User: The target is a bacterial lipid/polyisoprenoid-binding YceI-like domain-containing protein.

Target sequence: MKFVAALIVTMGVSTAAMAQSVVMDVVLNPMGDFKGKTSDVKGQAVVNGDEVSAENIVVNLKSLKTGVELRDKHTQKHLETEKFPEAVLLSAKGKGGKGTGKIKIRGVEKDISGVYKVEGKTLKAKFKLKLSDFGIEDINYMGVGVEDEVTLAVTVPVK

Starting nanobody, numbered sequentially along its chain: QVQLVESGGGLVQAGGSLRLSCAASGFTFSDYAMAWFRRAPGKEREFVAAINSEDGRTFYTDSVKGRFTISRDHAKNTVSLQMNSLRPEDTAVYYCAAILPTLRLRSGDELSYWGQGTRVTVSA

Predicted complex (target, then binder):
């Protein structure tokens, strides 16, 4: 019995998972920075003419990785992911590369604004926020106040 | 066992230079921001300089900008502070710190390590 399985199939298997991602870039001036990343993002943007919109973009915070396992656990603890497992962009709209929306993190809703760019079938956006706006307070190191800045870089598909 | 061991302190006249060094072991050096803090006699510990774990950006307190330079050597697991144009107000014990950046960064967290310090005295 000799069948050479010519199976090879294919080389063109889509990697569409790369079309959805969030990078949380945490800047803790002056003490340091780190990034958290996930591709467990659900939802999509809608482009209508020169306007864009989105509703209910859902990010699984339990899947967020920071490159250091101890920091992953610390991050989930302080985002309280057992109680609030998801970050949700409730709504957003934009025109001319600028957008506004409302996001819910750790049970807190906050208006946000940022910039976006449509590239083919994806939309890439950046928004800034502060951890203290979502109840992650007590940012102080050795008597030095630490000013935080969080940039969310989001990639979602366009429908 | 985590260790941070400072060296290079001493007595120097105003206008002079010193180079502090901090040798690190017992942790993954590249995951940590490295910083120098100092405590002058009778005062609280204050931030001097830091170098970021992600992209190597540096930060300085205003009173040392242009005079002090922080650097790190990943091959040797060391961080250094070159101190030029020293002034009497730079007199302090200088401490090396390794800080894991996290969402909630505060003093006393077990996510940071400290050296024992090296004394710098700048005479008028």

Every structure and effect on binding here comes from computation, not experiment. What does Asp31Phe/Leu100Tyr do in the binder?

Reply: It is predicted to destabilize the complex strongly. Originally, Asp31 in CDR1 and Leu100 in CDR3 both touch target Val68, and Leu100 also meets target Arg71. Two aromatic rings may be too bulky there, but the mutant cannot be placed reliably, so its contacts are unknown.

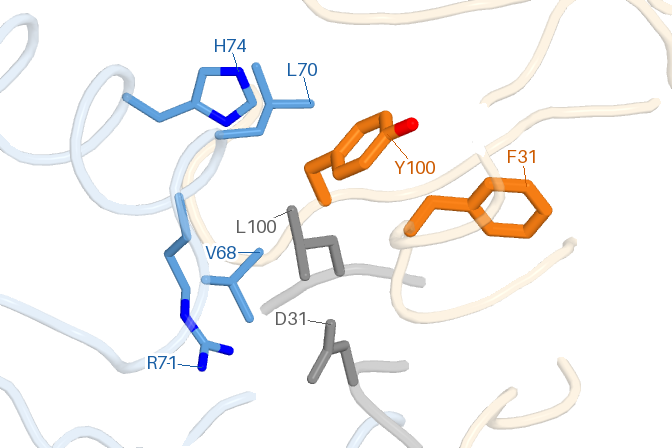
Asp31Phe/Leu100Tyr, with old side chains in gray, new ones in orange, and target Val68, Leu70, Arg71 and His74 in blue. Only one of the repeated predictions is pictured each time, with dashes for its possible hydrogen bonds; the text goes by what most predictions agree on, which may be fewer bonds.

User: What about Pro101Tyr/Leu111Tyr, both in CDR3?

Reply: A large destabilization is predicted. Pro101 lies against target Gly32, Asp33 and Phe34, and Leu111 against target Leu70 and His74. The tyrosines yield no dependable binding arrangement, so crowding is only a guess.

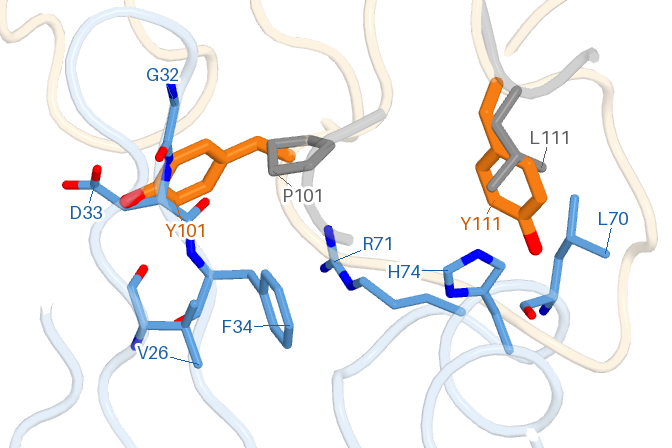
Pro101Tyr/Leu111Tyr laid onto the earlier pose, near target Asp33, Phe34, Leu70 and His74.

User: And Phe59His/Ile99Val?

Reply: Predicted stability is essentially unchanged, so the starting design stays. In CDR2, His59 keeps the contacts with target Asn29 and Pro30 and adds hydrogen bonds to both. In CDR3, Val99 retains target Tyr141 and adds Met142, while binder Phe37 loses Tyr141. Gains and losses may cancel.

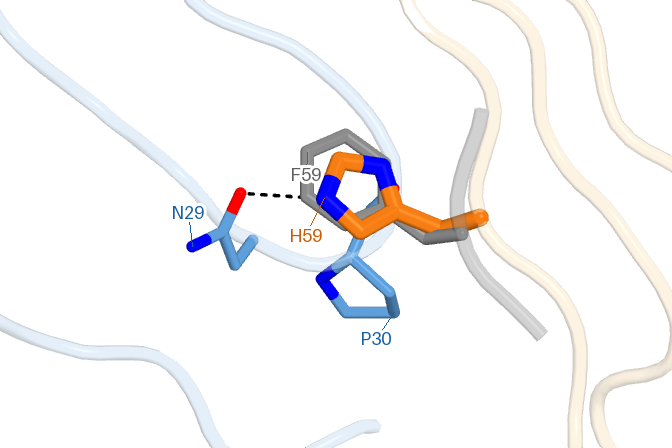
Phe59His beside target Asn29 and Pro30.

User: How does Asp31Gly/Asn52Arg fare?

Reply: This mutant is predicted to destabilize the complex. Asn52 in CDR2 only grazes target Gly32 and Asp33, whereas arginine rests on both and forms a salt bridge with Asp33. However, Gly31 gives up target Val68, and binder Pro101 loses Asp33, which may outweigh the new charge pair.

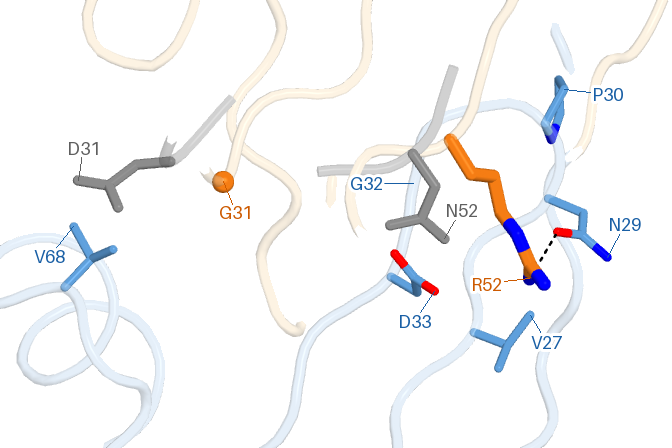
Asp31Gly/Asn52Arg with target Gly32, Asp33 and Val68.

User: What happens with Pro101Arg/Leu111Tyr?

Reply: The pair is predicted to destabilize the complex severely. No trustworthy pose shows what replaces the old contacts around target Phe34 and Leu70. Both mutants containing Leu111Tyr fare badly, but each also replaces Pro101, so the blame cannot be assigned.

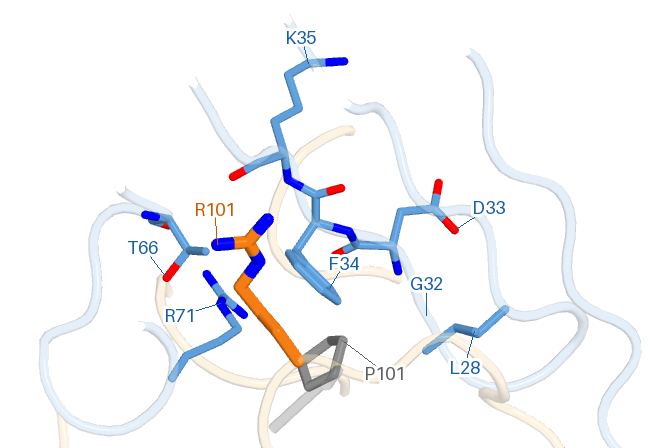
Pro101Arg laid onto the earlier pose, near target Asp33, Phe34 and Arg71.

User: And Ile99Pro/Leu100Gln?

Reply: Strong destabilization is predicted, leaving the start as the best design so far. Ile99 touches target Tyr141, and Leu100 target Val68 and Arg71; the new contacts are uncertain. Proline restricts the backbone and glutamine is polar, so either could unsettle this hydrophobic stretch of CDR3.

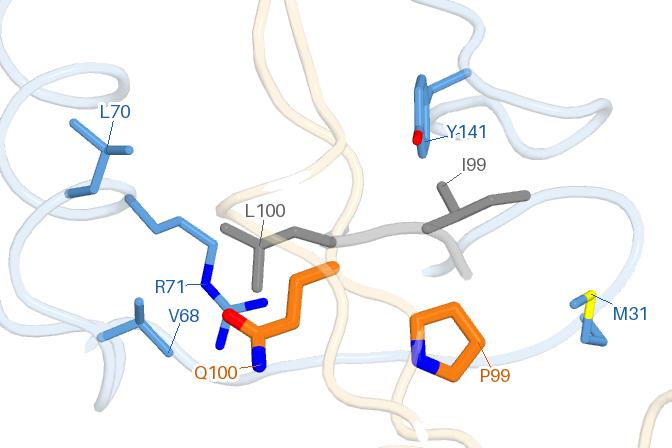
Ile99Pro/Leu100Gln with target Val68, Arg71 and Tyr141.

User: What does Pro101Leu/Leu105Ile do?

Reply: It is predicted to stabilize the complex, and both changes carry forward. Residue 101 shifts from target Gly32, Asp33 and Phe34 to the hydrophobic Leu28 and Met31, keeping its backbone hydrogen bond to Arg71. Ile105, also in CDR3, retains target Leu28 and Tyr141 and trades Met31 for Val144. Binder Glu54 gains a salt bridge to target Arg71. A closer nonpolar fit plausibly helps, though neither change is isolated.

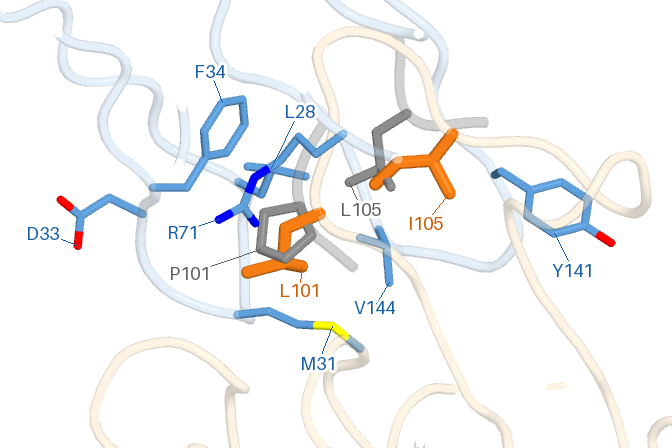
Pro101Leu/Leu105Ile among target Leu28, Met31, Tyr141 and Val144.

User: How about Ser107Pro/Ser112Ile?

Reply: These CDR3 changes are predicted to stabilize the complex, and they join the best design so far. Pro107 touches target Tyr141 as serine did, while Ile112 settles against that ring, which Ser112 only brushed. Isoleucine offers more nonpolar surface and proline may stiffen the loop, so either could contribute.

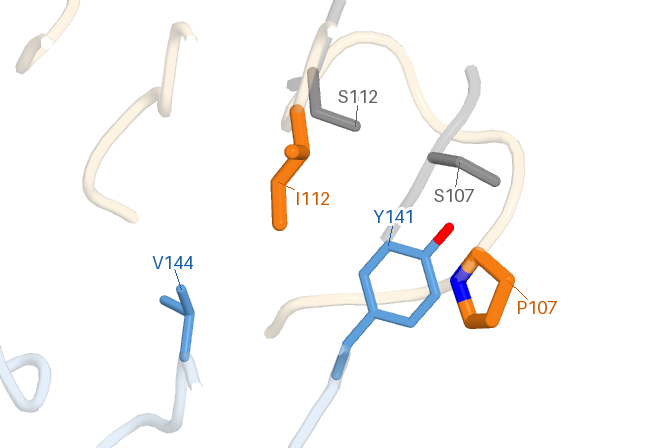
Ser107Pro/Ser112Ile beside target Tyr141 and Val144.

User: What about Leu101Pro/Ile105Leu?

Reply: This reversal is predicted to destabilize the complex greatly. Pro101 keeps target Leu28 but loses Met31 and Phe34, and Leu105 exchanges target Leu28 and Tyr141 for Val144. Binder Glu54 also loses its salt bridge. Thinner coverage of the hydrophobic patch is a likely cause.

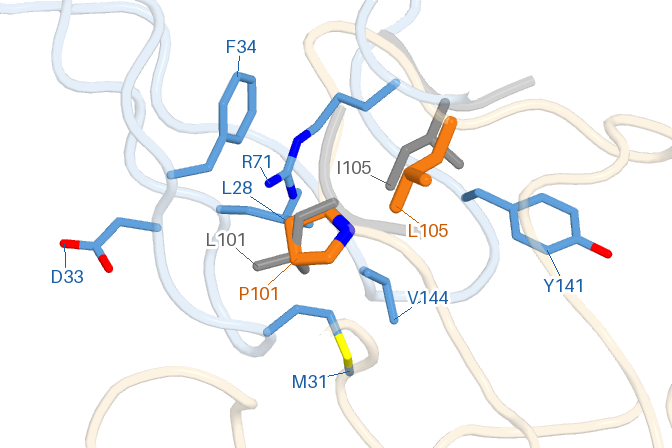
Leu101Pro/Ile105Leu with target Leu28, Met31, Phe34 and Tyr141.

User: And Glu110Phe alone?

Reply: The complex is predicted to be about as stable as before, and the change is not kept. Neither side chain at this CDR3 position holds a consistent contact with the target, so the ring apparently finds nothing to cover.

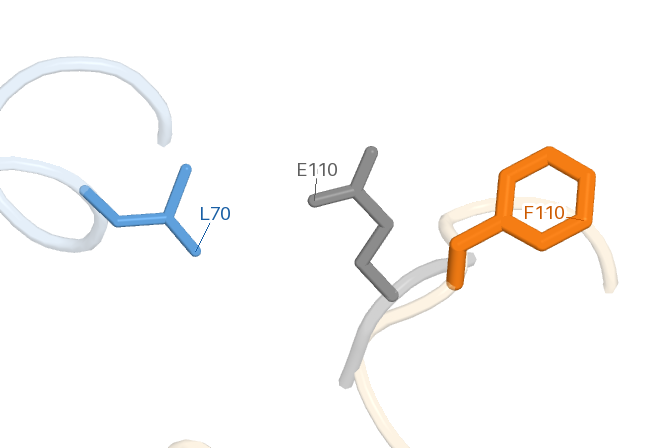
Glu110Phe with target Leu70.

User: What comes of Ile99Phe/Arg104Phe?

Reply: Predicted stability hardly moves, so the best design so far stands. Phe99 adds target Tyr141 to isoleucine's contacts with Met31 and Val144. In CDR3, Phe104 leans on target His78 as arginine did, while binder Leu101 loses target Phe34. The changes could be neutral or offsetting.

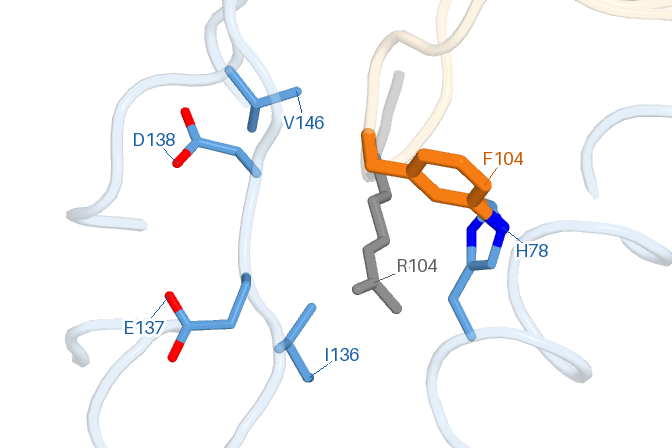
Arg104Phe near target His78, Glu137 and Asp138.

User: And Ile99Phe by itself?

Reply: Alone, it is predicted to stabilize the complex and is carried forward. The ring again spans target Met31, Tyr141 and Val144, probably filling space that isoleucine leaves open. Binder Trp114 gains a hydrogen bond to target Tyr141, and binder Asn52 one to the backbone of target Asp33. This suggests that Arg104Phe cancels the benefit in the previous mutant.

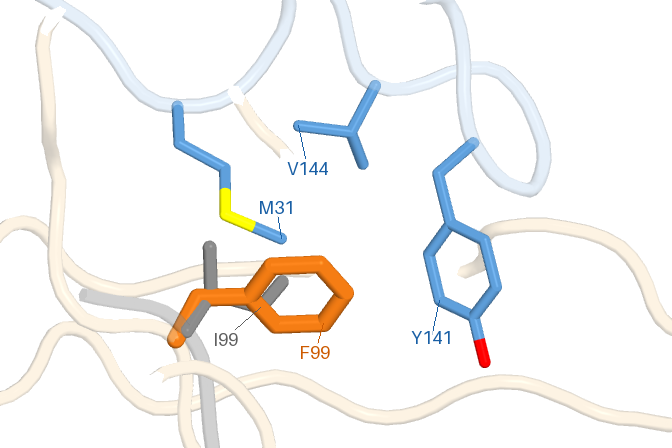
Ile99Phe with target Met31, Tyr141 and Val144.

User: How does Leu101Pro/Arg104Phe do?

Reply: It is predicted to destabilize the complex sharply. Pro101 loses target Met31. Phe104 keeps target His78 and adds Ile139, but cannot make arginine's hydrogen bond to the Glu137 backbone. Binder Asn52 also loses both hydrogen bonds to the target backbone, so nonpolar and polar losses may combine.

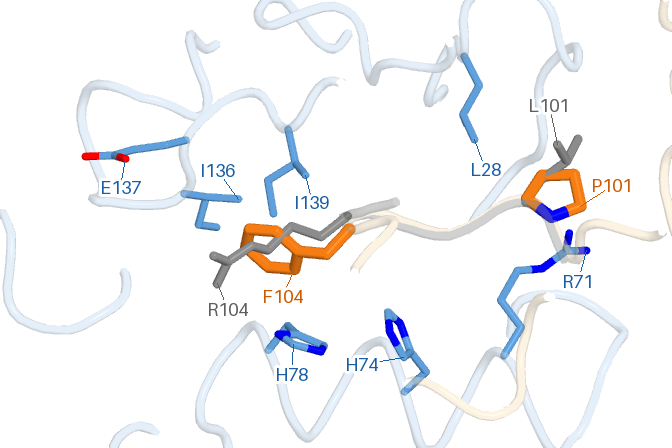
Leu101Pro/Arg104Phe with target Leu28, His78, Glu137 and Ile139.

User: What does Leu101Pro/Ile105Leu do with Phe99 present?

Reply: Once more, a large destabilization is predicted. Residue 101 lets go of target Met31, residue 105 swaps target Tyr141 for Val144, and binder Asn52 loses the same hydrogen bonds. Phe99 does not appear to compensate.

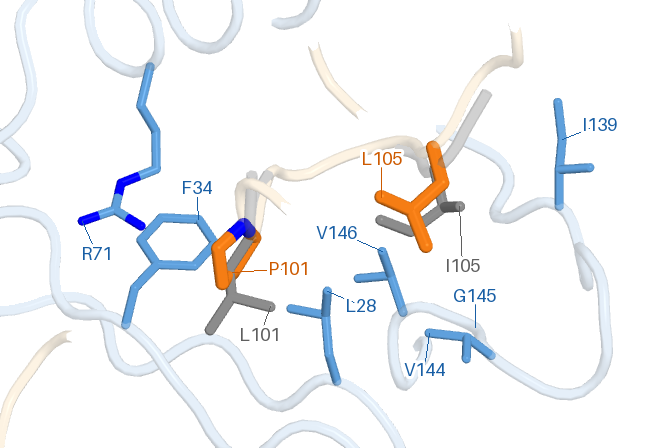
Leu101Pro/Ile105Leu near target Leu28, Phe34 and Val144.

User: What about Phe99Val/Leu103Trp?

Reply: Together they are predicted to destabilize the complex heavily. Val99 retains only target Met31, losing Tyr141 and Val144. In CDR3, Leu103 sits among target Val26, Thr75, Leu79 and Leu131; tryptophan keeps these, reaches further residues and hydrogen-bonds to Thr75. More contacts need not mean a better fit: its bulk may displace the loop, though the loss of Phe99 confounds that reading.

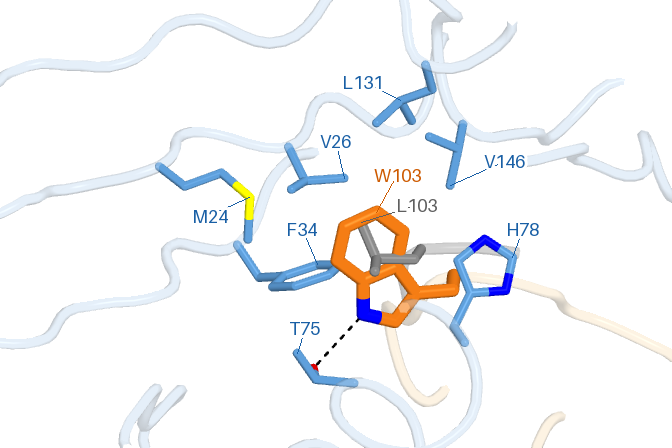
Leu103Trp among target Val26, Phe34, Thr75 and Leu131.

User: And Asp31Gly/Leu111Pro?

Reply: This mutant is predicted to destabilize the complex strongly. Gly31 only skims target Val68, where aspartate rested, and Pro111 loses leucine's contact with target His74. Both changes remove contact surface, and proline may also distort CDR3.

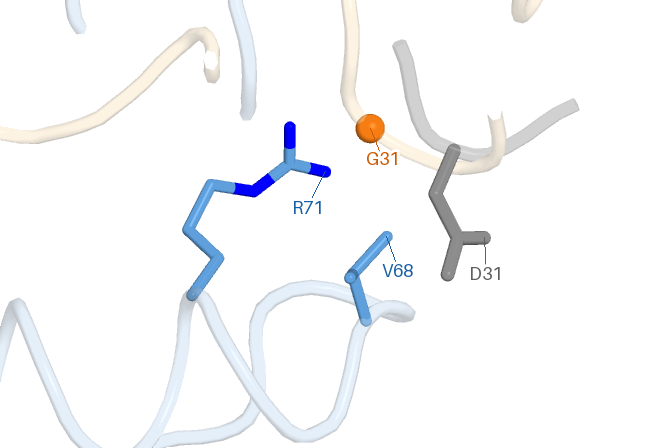
Asp31Gly beside target Val68 and Arg71.

User: Which design is best overall?

Reply: The one carrying Ile99Phe/Pro101Leu/Leu105Ile/Ser107Pro/Ser112Ile. These changes, all in CDR3, are predicted to stabilize the complex greatly relative to the start, with a confidently modelled interface.

Final sequence: QVQLVESGGGLVQAGGSLRLSCAASGFTFSDYAMAWFRRAPGKEREFVAAINSEDGRTFYTDSVKGRFTISRDHAKNTVSLQMNSLRPEDTAVYYCAAFLLTLRIRPGDELIYWGQGTRVTVSA

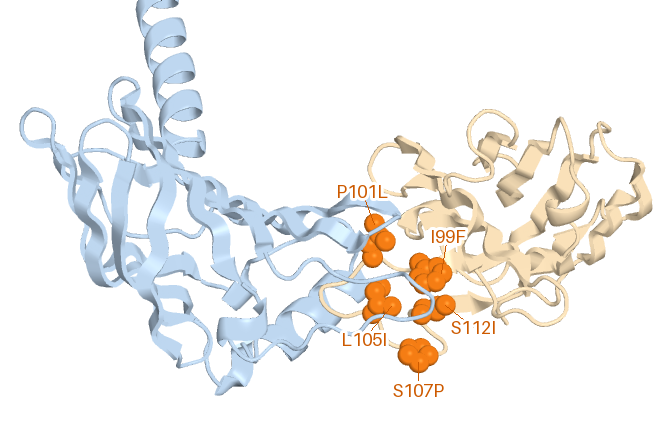
The whole final complex, with the target pale blue, the binder pale orange and the changed side chains as orange spheres.

User: What does this target want from a binder?

Reply: The predictions favor a hydrophobic CDR3 covering target Leu28, Met31, Phe34, Tyr141 and Val144. On the binder, that means an aromatic ring at 99, the only gain isolated by a single change, plus two pairs: aliphatic Leu101 with Ile105, and Pro107 with Ile112 against target Tyr141.

The favored design also keeps Leu103 in the mostly nonpolar pocket around target Val26 and Leu79, Leu100 and Leu111 along the target helix from Leu70 to His74, and framework Phe37 and Trp114 on target Met142. Polar links surround this core: binder Asn52 and Arg104 hydrogen-bond to the target backbone, while binder Glu54 and Arg57 pair with target Arg71 and Asp33, respectively.

The predictions disfavor mutants that restore proline at binder position 101, replace Asp31, Leu100 or Leu111, or combine Val99 with Trp103, although all of that evidence comes from paired changes. Phenylalanine brings no predicted benefit at 104 or 110, so added hydrophobic bulk seems to pay only where it fits a nonpolar surface on the target.